# Nanobody replacements against an Undibacterium phosphate-binding protein

The target is the phosphate ABC transporter substrate-binding protein from Undibacterium.

Target sequence: MKALCHLILCLGFWGCCHAAQADLVVIANPQSGIEKLSKDEVINLYMGRNRKLASGMNAMPLDMTAANTEKAKFYALLVNKNLPEINSYWARLMFSGQGSPPMQVESADEVMDIVSSNKAAIGYIERKKLDKRVRMIYDPTQ

Starting nanobody, numbered sequentially: EVQLVESGGGVVQPGGSLRLSCVASRIGYTLSTTAWYRQTPGNQRDWLATITRSGETLYADSVKGRFTVSRDNAKNTVYLQMNSLRPEDTALYYCRDNSDDYWGQGTLVTVSS

In silico complex, binder last:
């Protein structure tokens, strides 16, 4: 009797922990000319392997600061790497003069502001923050 | 908690120039990544430009080529140089450090003939 009630309480508590988790999407300006990017195209932009959008504009991929928990989730989903590995990757490229990391911003609101106002900007945000100012161009859950 | 203070606004004719300044209200606070916004009555704030601590810059399409964001880390100051001003640039202008959730009073720019 008491042991069964205890198990039910644990299941109930665990069910409360299933609240909506952050679900990241990659966004671009609606006037960028981009409708969809593949995973490899997103990787190439964020890892500095490709510096241009298909339109010919210089790409401006936006990143978060390390204090933002979405950053770690993004790179784990995109390239299966933790943040120290990403930092080491960029340290090597910067030291050899082969590239610079994406510009870092602090919040999803800033990402939305920049992407909605700059056709070359690409960013990542939680899906729940998506609105008509921007277009989703990559969904890592599909 | 930390409030940024904007200055340098004023009244200018179309085609004129202004330089805005952004400083921290707290002594010892070092500006990090800093952005400029503007707002007209009844509208949302529009992002204009961002400058990182290392000096990387990014601009809204609407002001690219006319506005220049810069910083002087020795003075702990960020600037917005506005050239070729148009009547539609009339607004309250704000700067924001990424760590601050509050907006200051801004500095008013009026472009009119």
């Amino acid at each position: 009797m008491k042991a069964l009630c205890h198990l039910i309480l644990c299941l109930g508590f665990w069910g409360c922990c299933h609240a909506a988790q952050a679900d990241l999407v990659v966004i671009a300006n609606p006037q960028s000319g981009i409708e969809k990017l593949s995973k490899d195209e997103v990787i190439n932009l964020y890892m500095g392997r490709n510096r241009k959008l298909a339109s010919g504009m210089n790409a401006m991929p936006l990143d978060m600061t390390a204090a933002n928990t979405e950053k770690a989730k993004f790179y784990a989903l995109l390239v299966n790497k933790n943040l120290p590995e990403i930092n080491s990757y960029w340290a090597r490229l910067m030291f050899s003069g082969q590239g610079s990391p994406p510009m870092q911003v602090e919040s999803a609101d800033e990402v939305m502001d920049i992407v909605s106002s700059n056709k070359a900007a690409i960013g990542y945000i939680e899906r729940k923050k998506l609105d008509k100012r921007v277009r989703m161009i990559y969904d890592p859950t599909q | 908690e930390v409030q940024l203070v904007e200055s340098g606004g004023g009244v200018v004719q179309p085609g004129g120039s202004l330089r805005l300044s952004c400083v921290a209200s707290r002594i010892g606070y070092t500006l990090s990544t800093t952005a400029w916004y503007r707002q007209t009555p009844g509208n949302q704030r529009d992002w204009l430009a961002t400058i990182t601590r290392s000096g990387e810059t990014l601009y809204a399409d609407s002001v690219k080529g006319r506005f220049t964001v810069s910083r002087d880390n020795a003075k702990n100051t960020v600037y917005l140089q506005m050239n070729s001003l148009r009547p539609e640039d009339t607004a309250l202008y704000y700067c924001r450090d990424n760590s601050d959730d509050y907006w200051g009073q801004g500095t008013l720019v009026t472009v009119s003939s």

Nothing here is measured in a lab: the structures are computed, and each effect is judged by how a prediction model scores the interface.

## L58I

Q: What happens when L58 in the binder's CDR2 becomes isoleucine?

A: The variant comes out far ahead in the prediction and becomes the running best. Both side chains rest against target M60, M103 and I114, while binder T50 gains a hydrogen bond to target E110 and binder E56 now meets target M103. Isoleucine branches closer to the backbone, which may seat CDR2 better on this hydrophobic patch.

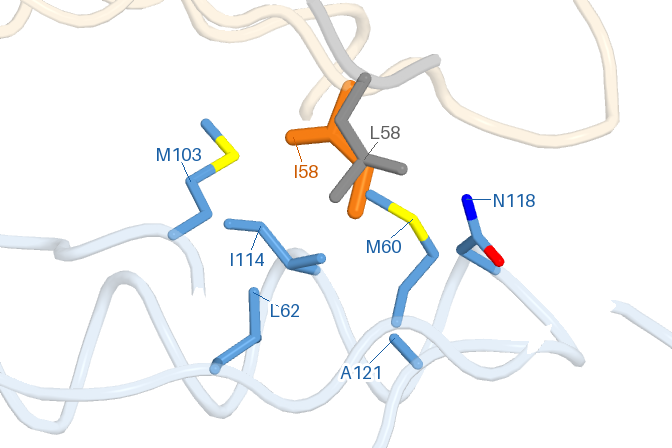
L58I, with the old side chain gray, the new one orange, and target residues including M60, M103 and I114 blue. Only one of the repeated predictions is pictured each time, with dashes for its possible hydrogen bonds; the discussion ignores those that don't recur across predictions.

## I58Y

Q: How does tyrosine fare at the same position?

A: I58Y is inferior by the score, so isoleucine stays. The ring keeps target M60 and M103 but loses I114, and the pose shifts. Binder Y37 and T50 lose their hydrogen bonds to target D113 and E110, and binder T52 leaves target M103. Tyrosine is probably too bulky here.

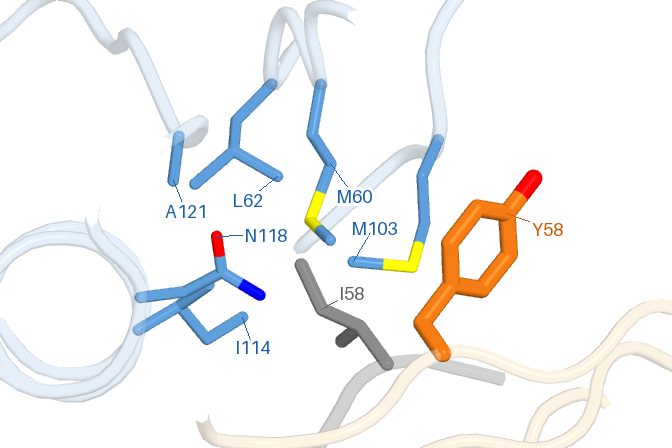
I58Y beside target M60, M103 and I114.

## Y59I

Q: What does isoleucine do in place of the neighbouring CDR2 residue, Y59?

A: The predicted effect is strongly negative, and Y59 remains. The backbone hydrogen bond to target N118 survives, binder D61 gains packing against target K119, and binder E56 loses target M103. These small changes do not explain so large a drop.

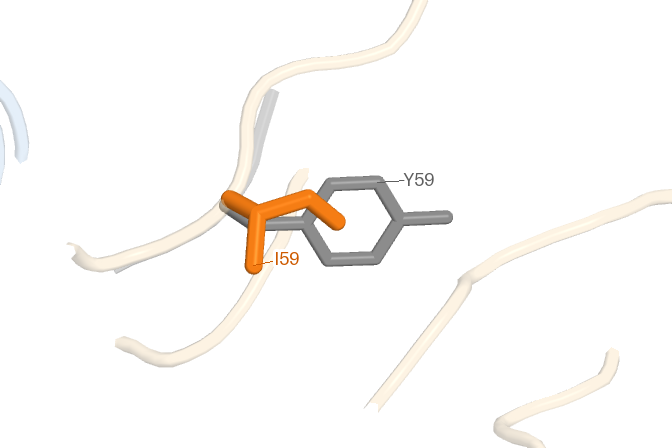
Y59I, with no target residue close enough to draw.

## E56M + D100E

Q: What if binder E56 in CDR2 becomes methionine while D100 in CDR3 becomes glutamate?

A: The pair falls far behind in the prediction and is dropped. Beforehand, E56 lies against target M103 and D100 has no consistent partner. Afterwards the binder cannot be placed reliably, so neither replacement can be singled out.

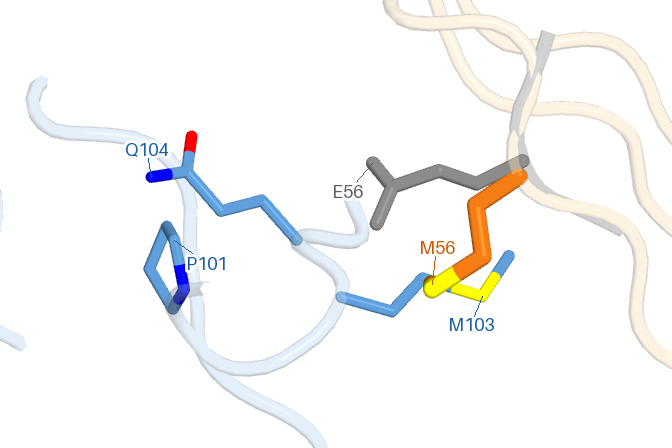
E56M laid onto the earlier pose, near target P101, M103 and Q104.

## N98E

Q: How does the binder respond to glutamate at N98 in CDR3?

A: N98E is predicted to be very harmful and is not kept. The neutral asparagine sits against target E106, whereas the variant has no dependable pose. A negative charge near target E106 and E110 would plausibly be repelled.

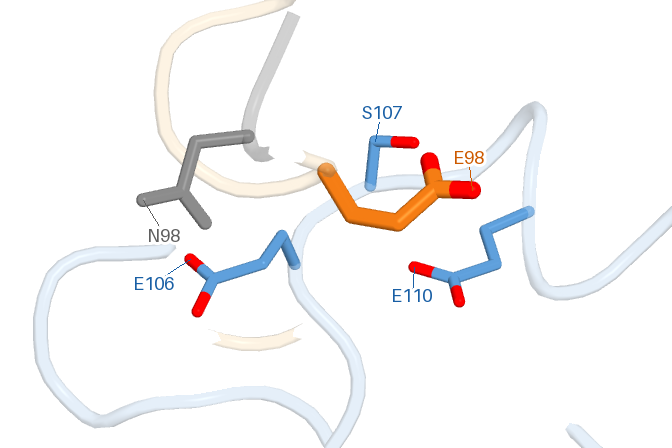
N98E laid onto the earlier pose, near target E106, S107 and E110.

## T50Y + T52M

Q: What comes of changing the CDR2 threonines T50 and T52 to tyrosine and methionine?

A: The variant is far inferior by the score, and both threonines stay. In the running best both touch target M103, and T50 also hydrogen-bonds to target E110. With the larger side chains the model finds no convincing arrangement, perhaps because they crowd the interface.

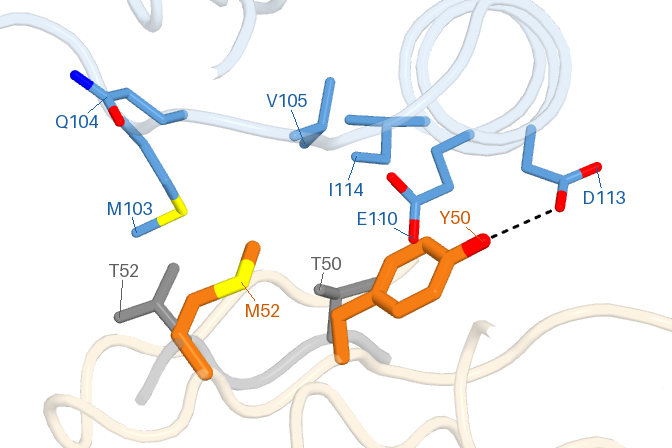
T50Y + T52M with target residues including M103, E110 and I114.

## T52M

Q: And what does T52M do alone?

A: It too comes out far behind in the prediction and is discarded. The threonine's contact with target M103 gives way to an uncertain pose, suggesting little room for a long side chain. This replacement could account for the previous result, leaving the effect of T50Y unknown.

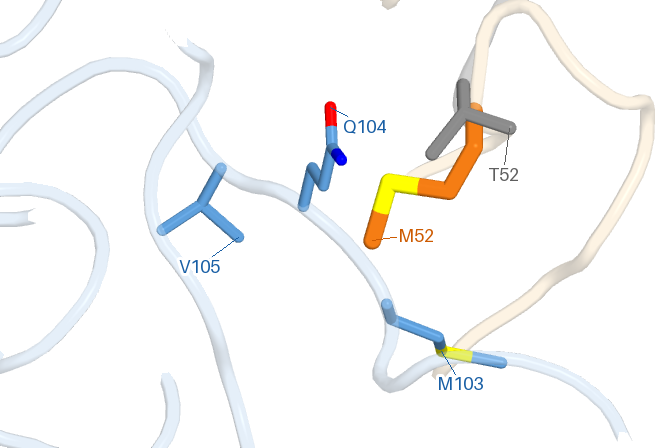
T52M beside target M103, Q104 and V105.

## D100N

Q: What follows when binder D100 becomes asparagine?

A: D100N is predicted to be helpful and joins L58I in the running best. Neither residue makes a lasting target contact. Binder S99 gains a hydrogen bond to target E106, while binder T50 loses its bond to target E110 and binder E56 leaves target M103. Removing a negative charge may ease CDR3's approach to this acidic surface.

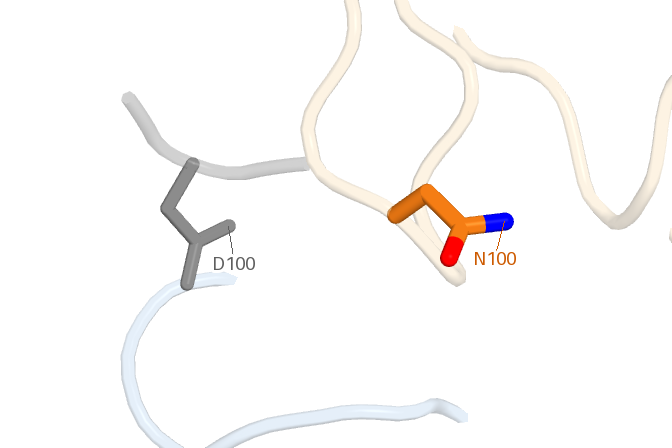
D100N with the old binder laid onto the new pose and no target residue near enough to draw.

## T33D

Q: How does aspartate fare at T33 in the binder's CDR1?

A: The predicted effect is large and negative, so T33 is retained. The threonine only grazes target E106 and E110, and with aspartate no trustworthy pose emerges. Repulsion from those glutamates may contribute.

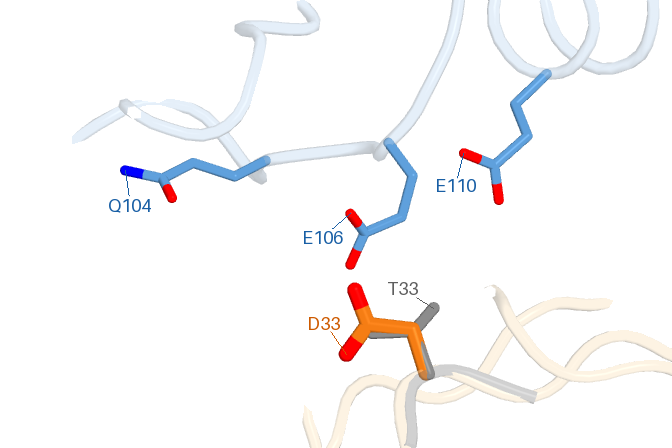
T33D laid onto the earlier pose, near target Q104, E106 and E110.

## T50I

Q: What if binder T50 becomes isoleucine?

A: T50I is far inferior by the score and is set aside. Threonine touches target M103, but isoleucine meets target A91 in a different pose. The original arrangement may depend on a small, polar residue here.

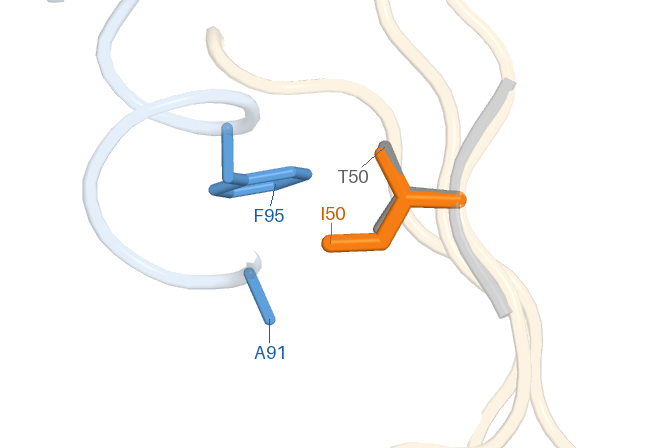
T50I near target A91 and F95, with the old binder laid onto the new pose.

## N98T + S99A

Q: What do threonine at N98 and alanine at S99 do together in CDR3?

A: They come out ahead in the prediction, and both enter the running best. T98 keeps the asparagine's hydrogen bond and packing with target E110 but gives up target E106. A99 rests against E106, where serine made a hydrogen bond. Binder R96 gains a salt bridge to target D109, and binder E56 returns to target M103. CDR3 may fit the acidic helix better, though this variant cannot separate the two replacements.

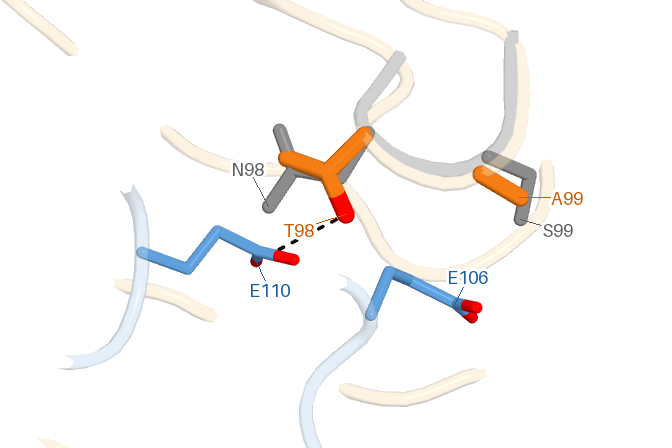
N98T + S99A beside target E106 and E110.

## I58L + Y59I

Q: What happens when binder I58 reverts to leucine and Y59 becomes isoleucine?

A: The combination is predicted to be very harmful and is not carried forward. Leucine still touches target M60, M103 and I114, and the backbone bond to target N118 persists, so the contacts offer no explanation. The result does agree with the earlier single replacements, which favored I58 over leucine and Y59 over isoleucine.

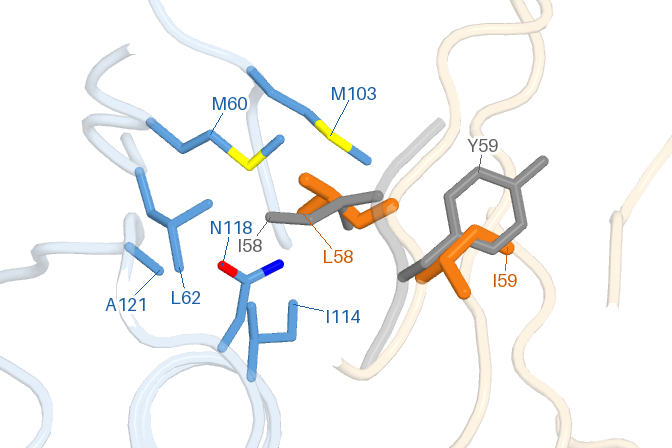
I58L + Y59I with target residues including M60, M103, I114 and N118.

## E56S + Y59F

Q: How does CDR2 take serine at E56 along with phenylalanine at Y59?

A: The variant lands far behind in the prediction, leaving the running best unchanged. The pose shifts: binder position 56 trades packing against target M103 for a glancing contact with target E106, and position 59 loses its backbone bond to target N118. Either replacement, or both, could be responsible.

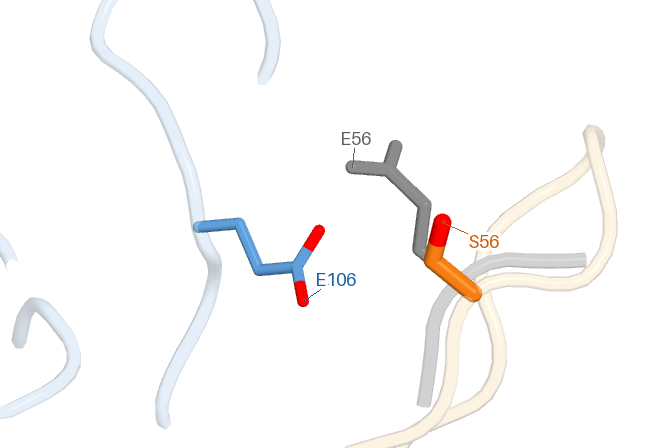
E56S near target E106, with the old binder laid onto the new pose.

## A99S

Q: What does returning binder A99 to serine do?

A: It is predicted to be harmless, scoring about level, and the running best keeps alanine. Serine touches target E106 as alanine does and adds a hydrogen bond to it, while binder E56 loses target M103. Since either small residue serves, the earlier joint gain probably comes mainly from N98T.

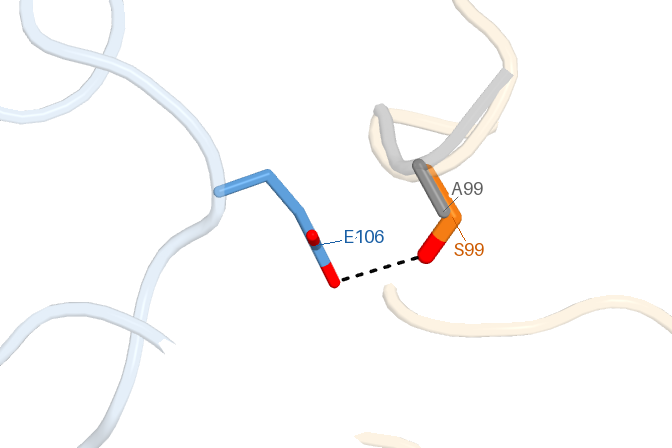
A99S beside target E106.

## T50K

Q: What is the effect of lysine at binder T50?

A: The predicted effect is negative, and threonine stays. T50 by now only brushes target M103 and I114, whereas lysine forms salt bridges with target E106 and E110. Binder T98 switches its hydrogen bond from E110 to E106, and binder A99 and E56 lose their packing, although binder D61 gains some against target K119. Lysine may be competing with CDR3 for the same glutamates, so that new salt bridges cost more than they bring.

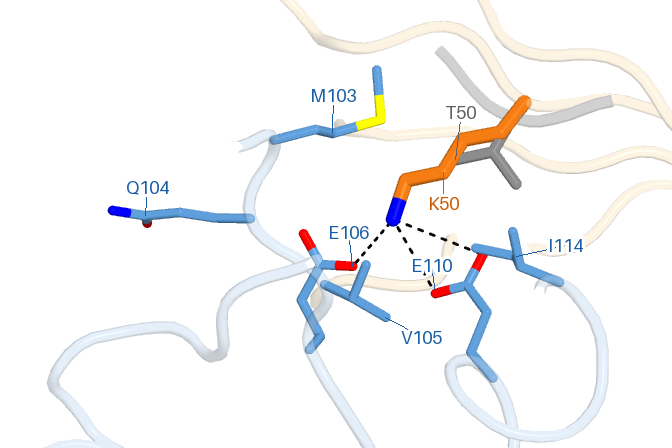
T50K with target residues including M103, E106 and E110.

## Y59G

Q: What if binder Y59 becomes glycine?

A: Y59G comes out about even in the prediction, and the running best retains tyrosine. The hydrogen bond to target N118 needs only the backbone, and glycine preserves it. The ring thus seems dispensable, and the trouble with isoleucine may lie in how its branched shape affects the binder locally.

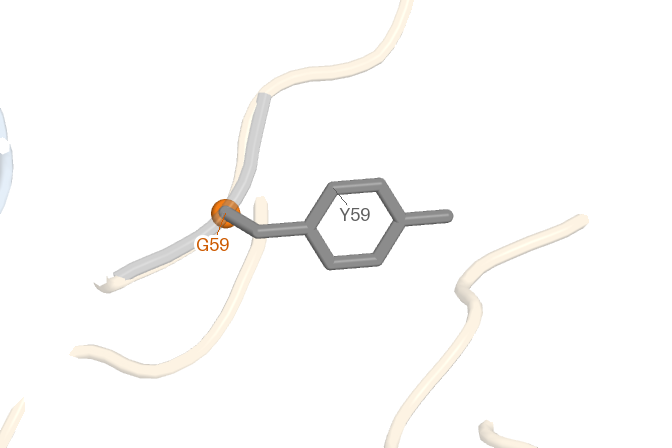
Y59G, with no target residue within drawing distance.

## T33Y

Q: How does tyrosine fare at binder T33?

A: T33Y is far inferior by the score and is not adopted. Faint contacts with target E106 and E110 become packing against E106, while binder E56 loses target M103. That hardly explains the size of the loss, but with aspartate also disfavored, this position seems to prefer a small, neutral residue.

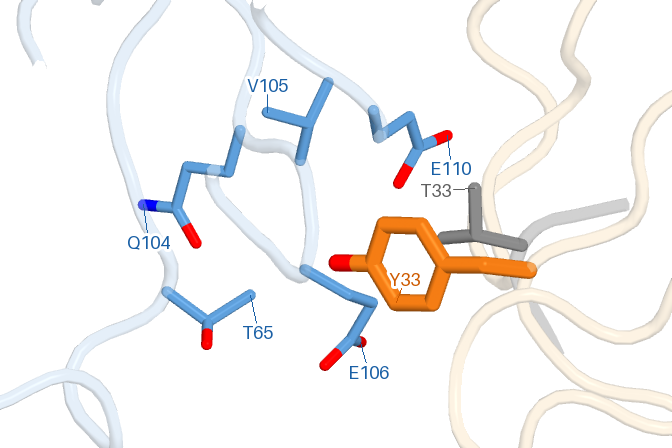
T33Y with target residues including Q104, E106 and E110.

## T98G

Q: What happens when T98 in CDR3 becomes glycine?

A: The variant comes out behind in the prediction, so T98 stays. The hydrogen bond and packing with target E110 disappear, and the binder adopts another pose in which the glycine backbone bonds to target N118. The threonine side chain probably helps anchor CDR3 on the acidic helix.

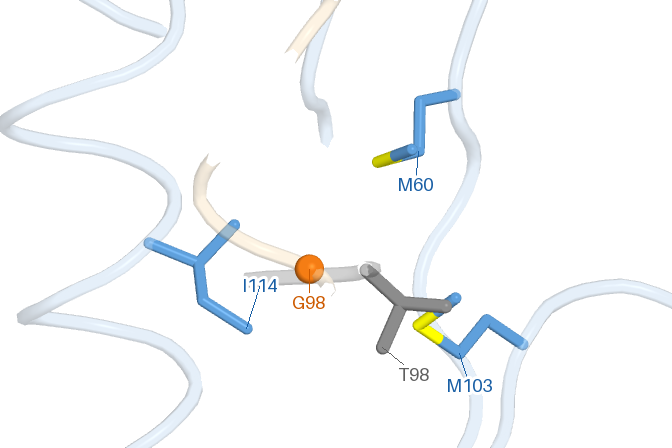
T98G near target M60, M103 and I114, with the old binder laid onto the new pose.

## L58I + N98T + S99A + D100N

The overall best design carries these replacements. It comes out far ahead of the start in the prediction, with a confidently modelled interface.

Final sequence: EVQLVESGGGVVQPGGSLRLSCVASRIGYTLSTTAWYRQTPGNQRDWLATITRSGETIYADSVKGRFTVSRDNAKNTVYLQMNSLRPEDTALYYCRDTANDYWGQGTLVTVSS

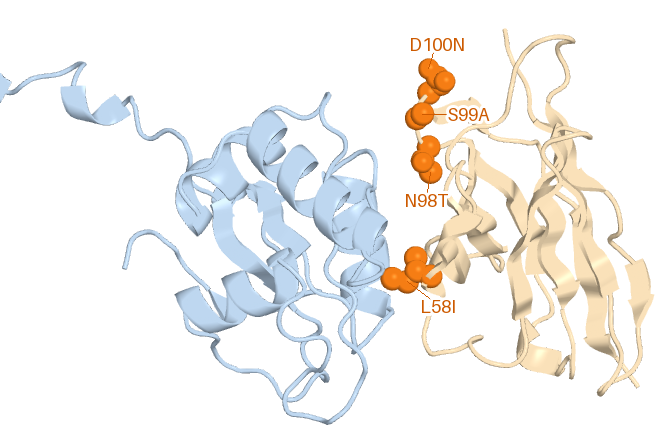
The final complex, with the target pale blue, the binder pale orange and the side chains that differ from the start as orange spheres.

## What the target wants from a binder

On the target's hydrophobic patch of M60, M103 and I114, the predictions favor isoleucine at binder position 58 over leucine or tyrosine, with binder T52 and E56 also against M103. The framework supports this: binder Y37 hydrogen-bonds to target D113, and binder W47 covers target D113, I114 and S117. Binder D61 bonds to the backbone of target S117 and K119. Binder position 59 reaches target N118 through its own backbone, accepting tyrosine or glycine but not isoleucine.

Facing the target's acidic E106, D109 and E110, the predictions favor binder R96 for a salt bridge, threonine at 98 for a hydrogen bond, alanine or serine at 99, and neutral asparagine over aspartate at 100. They disfavor acidic residues at binder positions 33 and 98, glycine at 98, and every larger side chain tried in place of the threonines at 33, 50 and 52, even one that adds salt bridges.